# Mutating an antibody against translation initiation factor IF-1

Target, translation initiation factor IF-1: MKGNRKRKRKDITRENTRQESLESTKDSAIRVPGIALESLPGNLFTVELTENGHKVVAYLAGKMMKHKIWVLPGDQVTVELSPYDLSRGRIIWRKPEK

Starting antibody Fv, each chain numbered sequentially: VH: QVQLQQSGAELVRPGASVTLSCKASGYTSTDPFIHWVKQTPVHGLEWIGTILPSFDKTAYNQKFKGKAILTAGKSSSTAYMELRSLTSEDSAVYYCTGVQDGLDYWGQGTLVTVSA VL: DVVMTQTPLSLPVSLGDQASISCRSSQSLDDGYFKNDTHWYLQKPGQSPNLLIYKASSRASGVPDRFSGSGSGTDFTLKISRVEAEDLGVYFCSQGSVLPITFGGGTKLEIK

Structure prediction before any mutation:
Amino acid sequence: MKGNRKRKRKDITRENTRQESLESTKDSAIRVPGIALESLPGNLFTVELTENGHKVVAYLAGKMMKHKIWVLPGDQVTVELSPYDLSRGRIIWRKPEK
Amino acid sequence: QVQLQQSGAELVRPGASVTLSCKASGYTSTDPFIHWVKQTPVHGLEWIGTILPSFDKTAYNQKFKGKAILTAGKSSSTAYMELRSLTSEDSAVYYCTGVQDGLDYWGQGTLVTVSA
Amino acid sequence: DVVMTQTPLSLPVSLGDQASISCRSSQSLDDGYFKNDTHWYLQKPGQSPNLLIYKASSRASGVPDRFSGSGSGTDFTLKISRVEAEDLGVYFCSQGSVLPITFGGGTKLEIK
Repeated sequence: MKGNRKRKRKDITRENTRQESLESTKDSAIRVPGIALESLPGNLFTVELTENGHKVVAYLAGKMMKHKIWVLPGDQVTVELSPYDLSRGRIIWRKPEK
Repeated sequence: QVQLQQSGAELVRPGASVTLSCKASGYTSTDPFIHWVKQTPVHGLEWIGTILPSFDKTAYNQKFKGKAILTAGKSSSTAYMELRSLTSEDSAVYYCTGVQDGLDYWGQGTLVTVSA
Repeated sequence: DVVMTQTPLSLPVSLGDQASISCRSSQSLDDGYFKNDTHWYLQKPGQSPNLLIYKASSRASGVPDRFSGSGSGTDFTLKISRVEAEDLGVYFCSQGSVLPITFGGGTKLEIK
């Protein structure tokens, strides 16, 4: 389990890092850092935003799901916030392990 | 109750800049999104951009990058929009909007008239 | 950018009539960042827009139950079961599912 998990996350992290690099030059969305706290049904997560401590519910972005990027409690993530609802977001990046 | 109070009408010359303000009050949360929207008869309603003051983060409609600059006063609950290099195409009513609990609230609007 | 196409542009009615306004997006909003995040607004003469419906079908606080919203994907509808004089004005849809936020062109609800 640990070995499979590490290899999967490292492979996915490489793709995730490339995805963030391609999207980081866009000014079209509000993106903020957070810590995943709890996994919820439906690929949803409770995320604590690190700069203000507020909690949002965020779903895992489709590209991350396609590349089987898993998010676990304690992971550092980037959340793209809904323009209509600060309590909702989308996880678009996860910090690589080591 | 949530209220957004916008600054008064502006009459400005082409080539100048103007800064509009939007003061938010009545929010129960600490940090609402503040959106800015342009309204003209020809183009209708157009989203300009958004600021989230506590994170000092902005997002812009690509159409308005370079035209509009969004800022906020940290303690004053006031958002600002600077419009640069004004032309007659910038004559419009400009709204700020704020969001609380999935609901958005609109300021009363600020008329900007660009006249030679 | 997502284009929101409203029909009709003008909707003449008698008081007490049912009214229906359509908004169609140029791409599915089921696949956006925030699914079916559409809003409906009423702008009365000389006023700013006021929120009626959010997330396609939820009524905003204080909005009478004669207003209802429905739809998903590309097709969204606002219905008014019995039009009253205070309902007259221009109606707009918007979407926030795919950035940038975009608005429909408006529908003027007016008396015959």

All structures and outcomes here were predicted by computer, not measured in an experiment.

## Step 1

The calculation disfavored heavy F33->S / heavy H35->F / light Y33->V / light H39->M relative to the starting design. Heavy F33 had rested against target I30, L81, S82, P83 and L86, heavy H35 had hydrogen-bonded to the target P83 backbone, and light H39 had touched target Y84. Light Y33 only grazed target Y59. The variant could not be placed reliably, so no single mutation can be blamed.

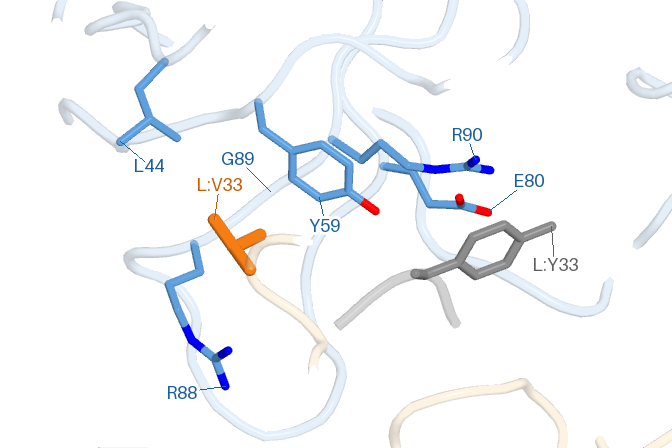
Light Y33->V laid onto the earlier pose, with the old side chain gray, the new one orange, and target L44, Y59, E80, R88, G89 and R90 blue. Each close-up shows one of several predicted models, with close polar atoms joined by dashes; the discussion ignores those that don't recur across predictions.

## Step 2

The calculation was indifferent to heavy T30->R, and the starting design stayed. Threonine and arginine both just brushed target H54, suggesting that this CDR-H1 position lay too near the edge to matter much.

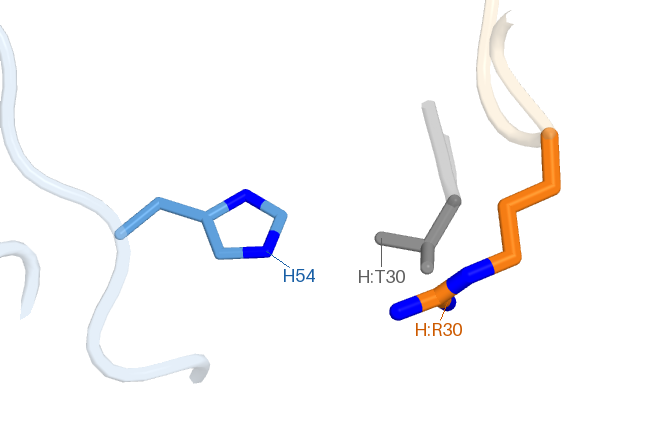
Heavy T30->R beside target H54.

## Step 3

Light G96->V was favored and gave the best design so far. In CDR-L3, glycine had hardly reached target P83 and Y84, whereas valine packed against Y84, probably filling space beside the ring. Heavy H35 and D104 also gained contact with that tyrosine, D104 with a hydrogen bond, although some packing on target L81 and S82 was lost.

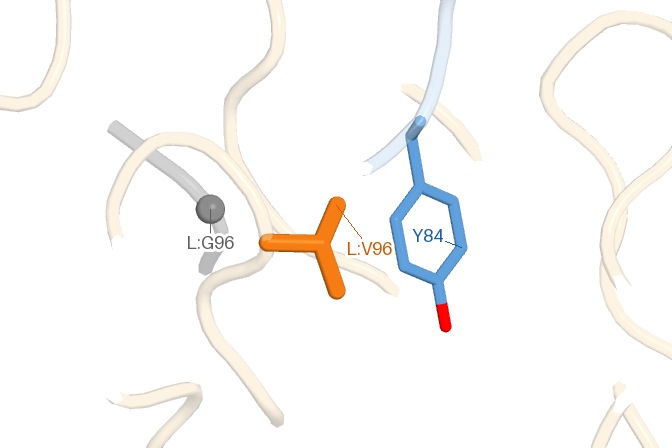
Light G96->V beside target Y84.

## Step 4

Heavy H35->Y was disfavored. This CDR-H1 position kept its packing against target Y84 but traded a hydrogen bond to the target P83 backbone for one to Y84. The compact histidine may have been better placed to hold that loop's main chain.

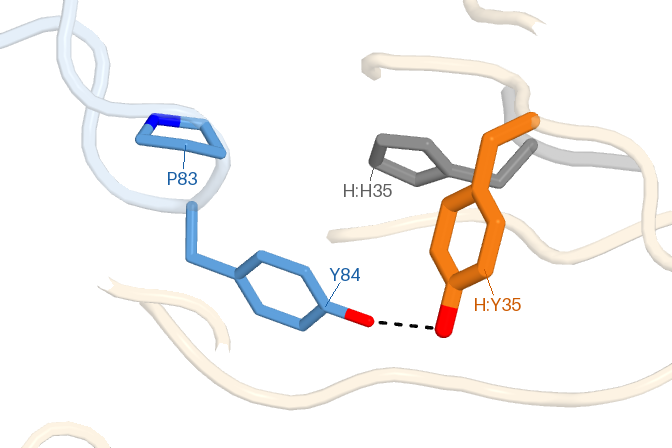
Heavy H35->Y with target P83 and Y84.

## Step 5

The calculation favored heavy D31->N, which was carried forward. The CDR-H1 aspartate had grazed target L86, and asparagine made no consistent contact, so the benefit was probably indirect. With the negative charge gone, heavy K57 formed a salt bridge with target E51, and heavy F55 moved from target V32 and E51 to H54 and L81.

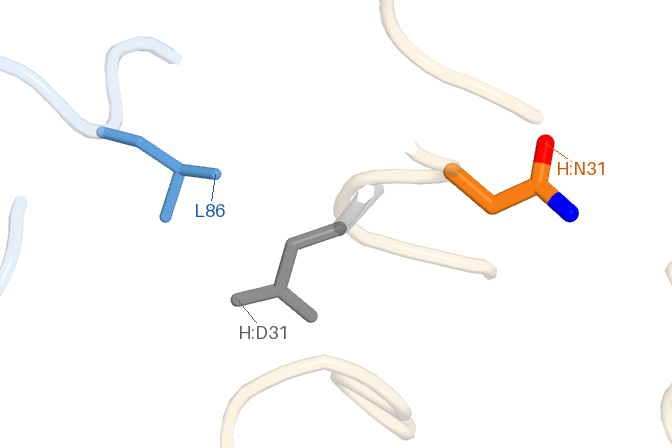
Heavy D31->N near target L86.

## Step 6

Heavy P32->V / heavy V99->A / light Y33->F / light K35->D was favored, and all four mutations entered the best design so far. Heavy position 32 still had no stable contact, heavy 99 stayed against target Y84, and light 33 stayed against target L44 and Y59. Light D35 brought a complementary charge just within reach of target R88.

Elsewhere, heavy D101 gained a main-chain hydrogen bond with target Y84, despite approaching the like-charged target D85, while some contacts with target D27 and A29 disappeared. This step alone could not apportion the credit.

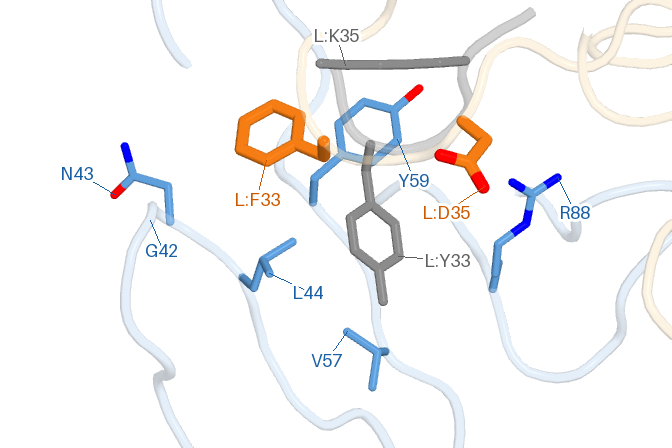
Light Y33->F / light K35->D with target G42, N43, L44, V57, Y59 and R88.

## Step 7

Light S97->F was neither favored nor disfavored and was not kept. The CDR-L3 serine had skimmed target P83, and phenylalanine merely skimmed P83 and Y59. The larger ring apparently found no pocket to fill.

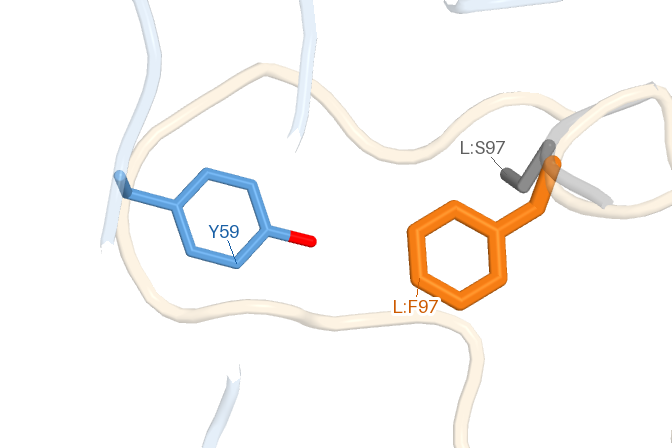
Light S97->F near target Y59.

## Step 8

Heavy F33->K was strongly disfavored. The CDR-H1 phenylalanine had lain against target I30 and loop residues S82, P83, Y84 and L86; with lysine, no reliable complex emerged. A flexible, charged side chain was probably a poor substitute for a ring on this largely nonpolar surface.

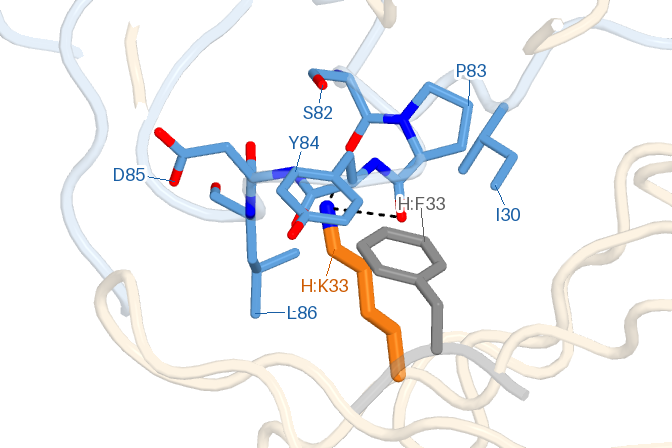
Heavy F33->K with target I30, S82, P83, Y84, D85 and L86.

## Step 9

The calculation heavily disfavored heavy L52->V / light F33->Y / light L99->F / light P100->E. Heavy L52 had touched target L86, and light F33 had covered target L44 and Y59. Light L99 had packed against target S28 and P83, with a backbone hydrogen bond to S28, which light P100 only grazed. The variant's placement was uncertain, leaving the cause unresolved.

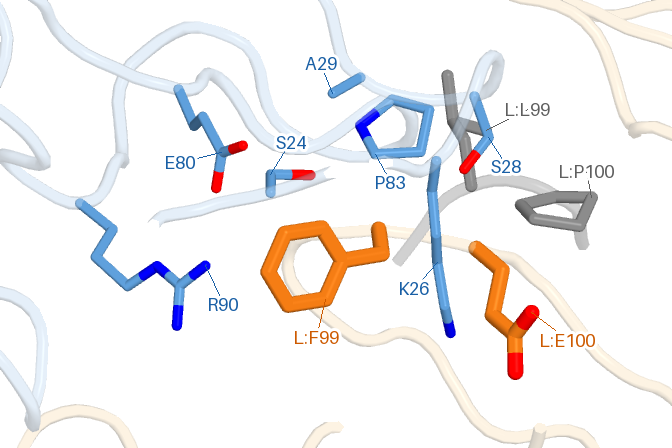
Light L99->F / light P100->E with target S24, K26, S28, A29, E80, P83 and R90.

## Step 10

Heavy F55->T was disfavored by a wide margin. From CDR-H2, the ring had spanned target L49, N52, H54, L81 and L86, while threonine scarcely reached E51 and N52. The small polar side chain likely left the leucine patch uncovered, and new contacts elsewhere did not compensate.

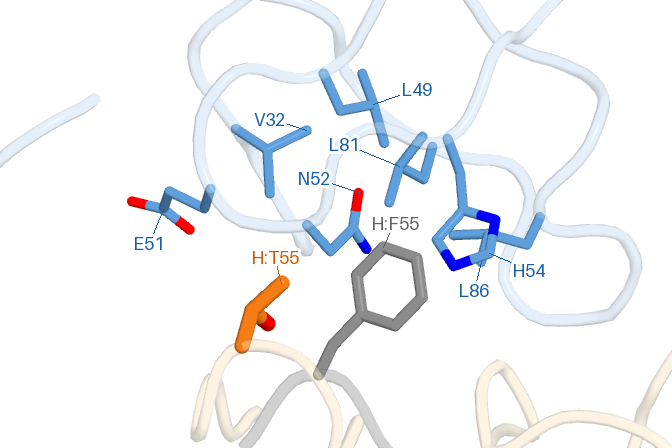
Heavy F55->T with target V32, L49, E51, N52, H54, L81 and L86.

## Step 11

Together, heavy F55->I / heavy L103->F / light F33->W / light S97->D were strongly disfavored. Heavy I55 touched target V32, E51 and N52 but missed the leucines, while the other mutated positions kept similar contacts. Losing the heavy F55 ring is a plausible cause, though it was not isolated here.

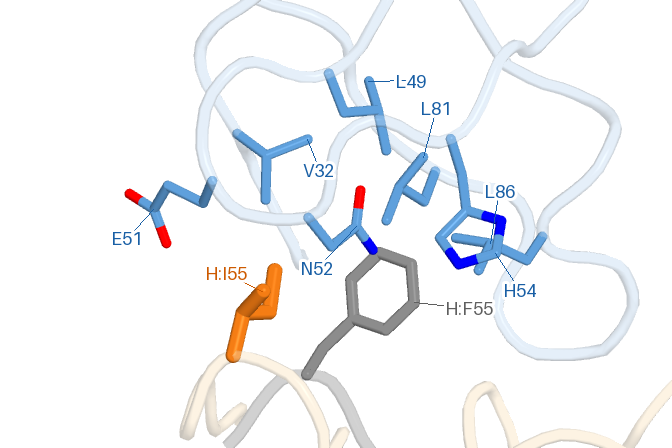
Heavy F55->I with target V32, L49, E51, N52, H54, L81 and L86.

## Step 12

Heavy F55->M / heavy G102->L / heavy L103->K / light V96->T was sharply disfavored. Methionine retained target L49 but not H54, L81 or L86. Heavy L102 touched target D85, and the main-chain hydrogen bonds from heavy positions 101 and 102 to target Y84 vanished. Heavy K103 still grazed that tyrosine, and light T96 still packed against it. Both the lost packing and the lost bonds may have contributed.

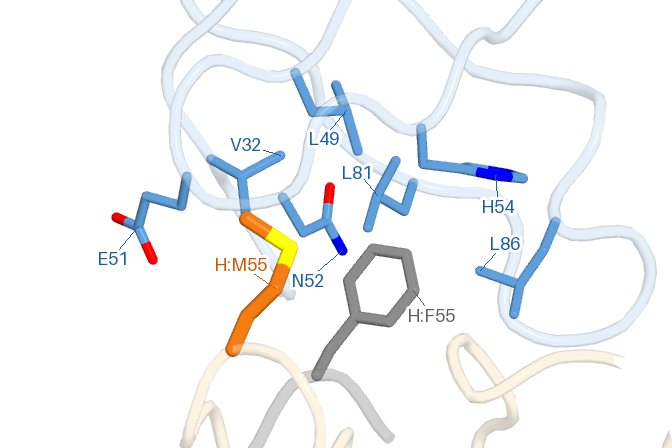
Heavy F55->M with target V32, L49, E51, N52, H54, L81 and L86.

## Step 13

The calculation strongly disfavored heavy G102->P. The CDR-H3 glycine had formed a main-chain hydrogen bond with target Y84, but proline made no lasting contact. Proline lacks an amide hydrogen and restricts backbone shape, either of which could explain the loss.

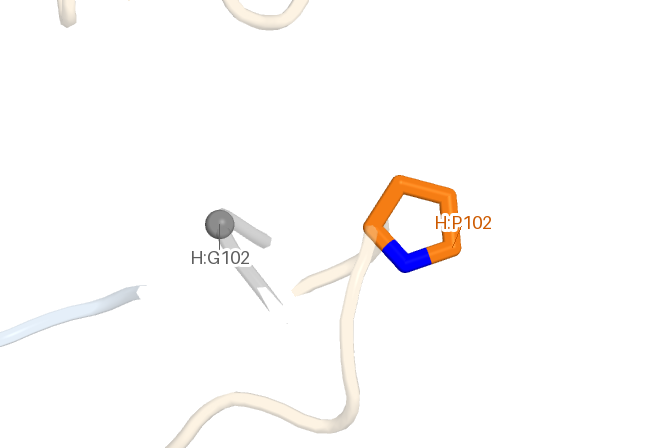
Heavy G102->P, with the old binder laid onto the new pose and no target residue close enough to draw.

## Step 14

Heavy F33->S / heavy F55->L / heavy K57->L / light I101->T was greatly disfavored. The antibody shifted, leaving heavy S33 on only target L86, heavy L55 on target N52, and heavy L57 on target I30, without the salt bridge to E51. Light T101 lost touch with target Y84. With so much altered at once, no one mutation could be singled out.

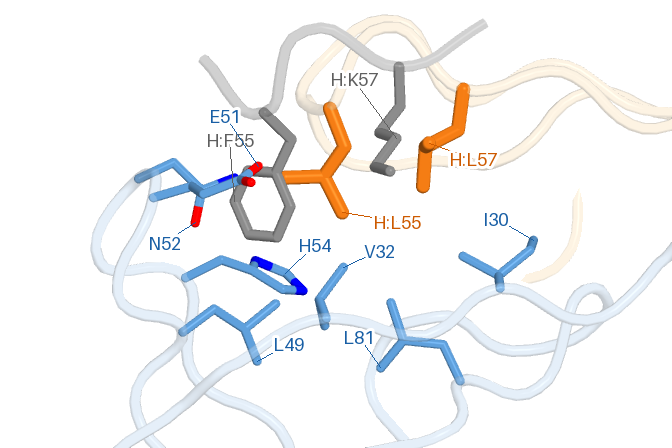
Heavy F55->L / heavy K57->L with target I30, V32, L49, E51, N52, H54 and L81.

## Step 15

Heavy A99->V, reversing one mutation from step 6, was disfavored. Both residues packed against target Y84, but with valine, heavy D101 lost its main-chain bond to that tyrosine and heavy K57 lost its salt bridge. Alanine thus appears to have contributed to the earlier gain, perhaps by letting CDR-H3 settle closer.

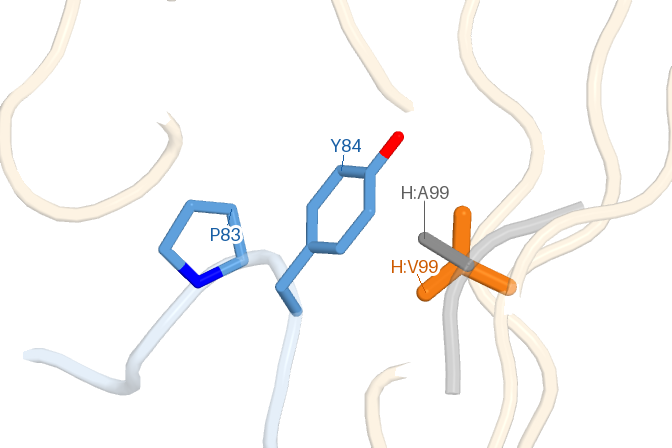
Heavy A99->V with target P83 and Y84.

## Step 16

By a large margin, the calculation disfavored heavy F33->K / heavy F55->V / heavy A59->R / heavy D104->L. These replaced both broadly packed rings, an alanine lying against target S28 and I30, and an aspartate hydrogen-bonded to target Y84. No dependable pose remained to interpret, although heavy F33->K had been costly even alone.

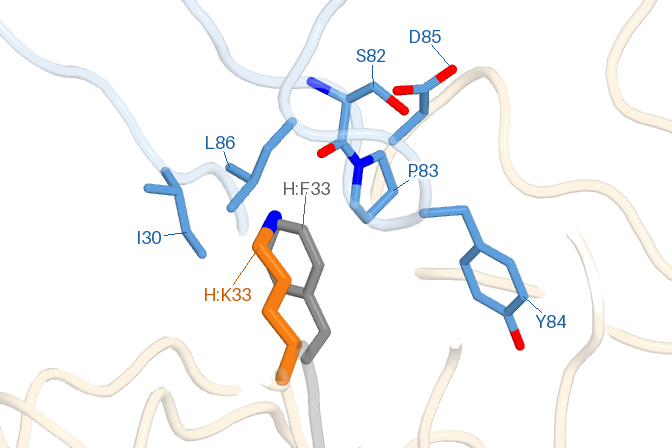
Heavy F33->K laid onto the earlier pose, with target I30, S82, P83, Y84, D85 and L86.

## Step 17

Heavy L52->W was disfavored. The CDR-H2 leucine had touched target L86, and tryptophan added L49 and L81. However, heavy F55 lost target L49 and H54, suggesting that the bulky newcomer gained its contacts at a neighbor's expense.

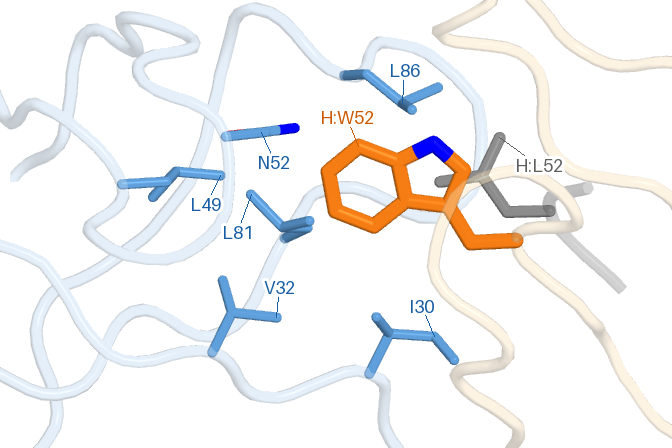
Heavy L52->W with target I30, V32, L49, N52, L81 and L86.

## Step 18

Heavy N31->V / light D31->S / light V96->L / light L99->G was strongly disfavored. Light L96 reached target P83 as well as Y84, but heavy V31 lost the contact that asparagine had by then made with target L86. Light S31 only brushed target Y59, and light G99 gave up packing on target S28 and P83. These scattered losses probably outweighed the gains.

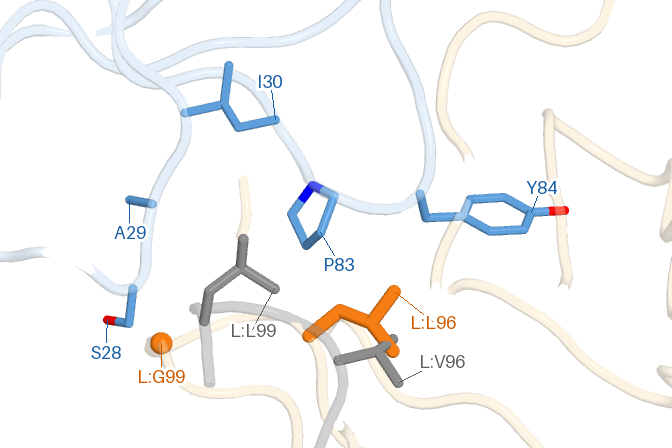
Light L99->G / light V96->L with target S28, A29, I30, P83 and Y84.

## The final design

The best design overall came from step 6 and was strongly favored over the start. It carried heavy D31->N / P32->V / V99->A and light Y33->F / K35->D / G96->V.

Final sequence: VH: QVQLQQSGAELVRPGASVTLSCKASGYTSTNVFIHWVKQTPVHGLEWIGTILPSFDKTAYNQKFKGKAILTAGKSSSTAYMELRSLTSEDSAVYYCTGAQDGLDYWGQGTLVTVSA VL: DVVMTQTPLSLPVSLGDQASISCRSSQSLDDGFFDNDTHWYLQKPGQSPNLLIYKASSRASGVPDRFSGSGSGTDFTLKISRVEAEDLGVYFCSQVSVLPITFGGGTKLEIK

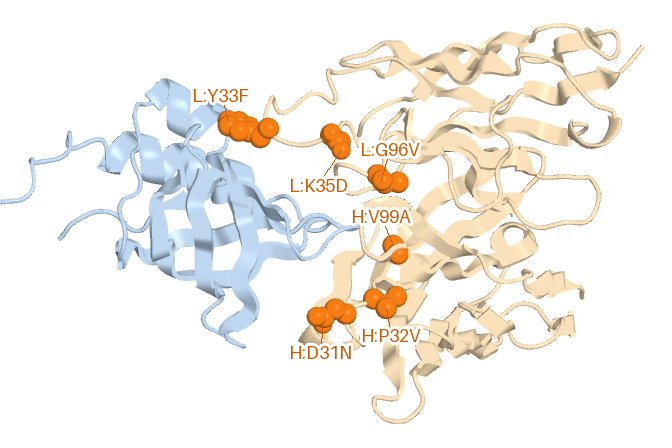
The final complex, with the target pale blue, the binder pale orange and side chains that differ from the start as orange spheres.

## What the predictions favor

The modelled interface centered on the target loop from S82 to L86, especially Y84. Around that tyrosine, the predictions favor valine over glycine at light 96, alanine over valine at heavy 99, and glycine at heavy 102 for a main-chain hydrogen bond. Histidine at heavy 35 held the adjacent target P83 backbone.

They also favor phenylalanine at heavy 33, over target I30 and that loop, and at heavy 55, over target L49, L81 and L86, with a moderately sized leucine at heavy 52. Salt bridges from heavy K57 to target E51 and light D37 to target R88, and light-chain aromatics on target Y59, accompanied this core but were never tested alone.

The changes to avoid are charge at heavy 33, loss of the ring at heavy 55, proline at heavy 102, and extra bulk at heavy 35, 52 or 99. Enlarging the peripheral heavy 30 or light 97 brought no predicted benefit.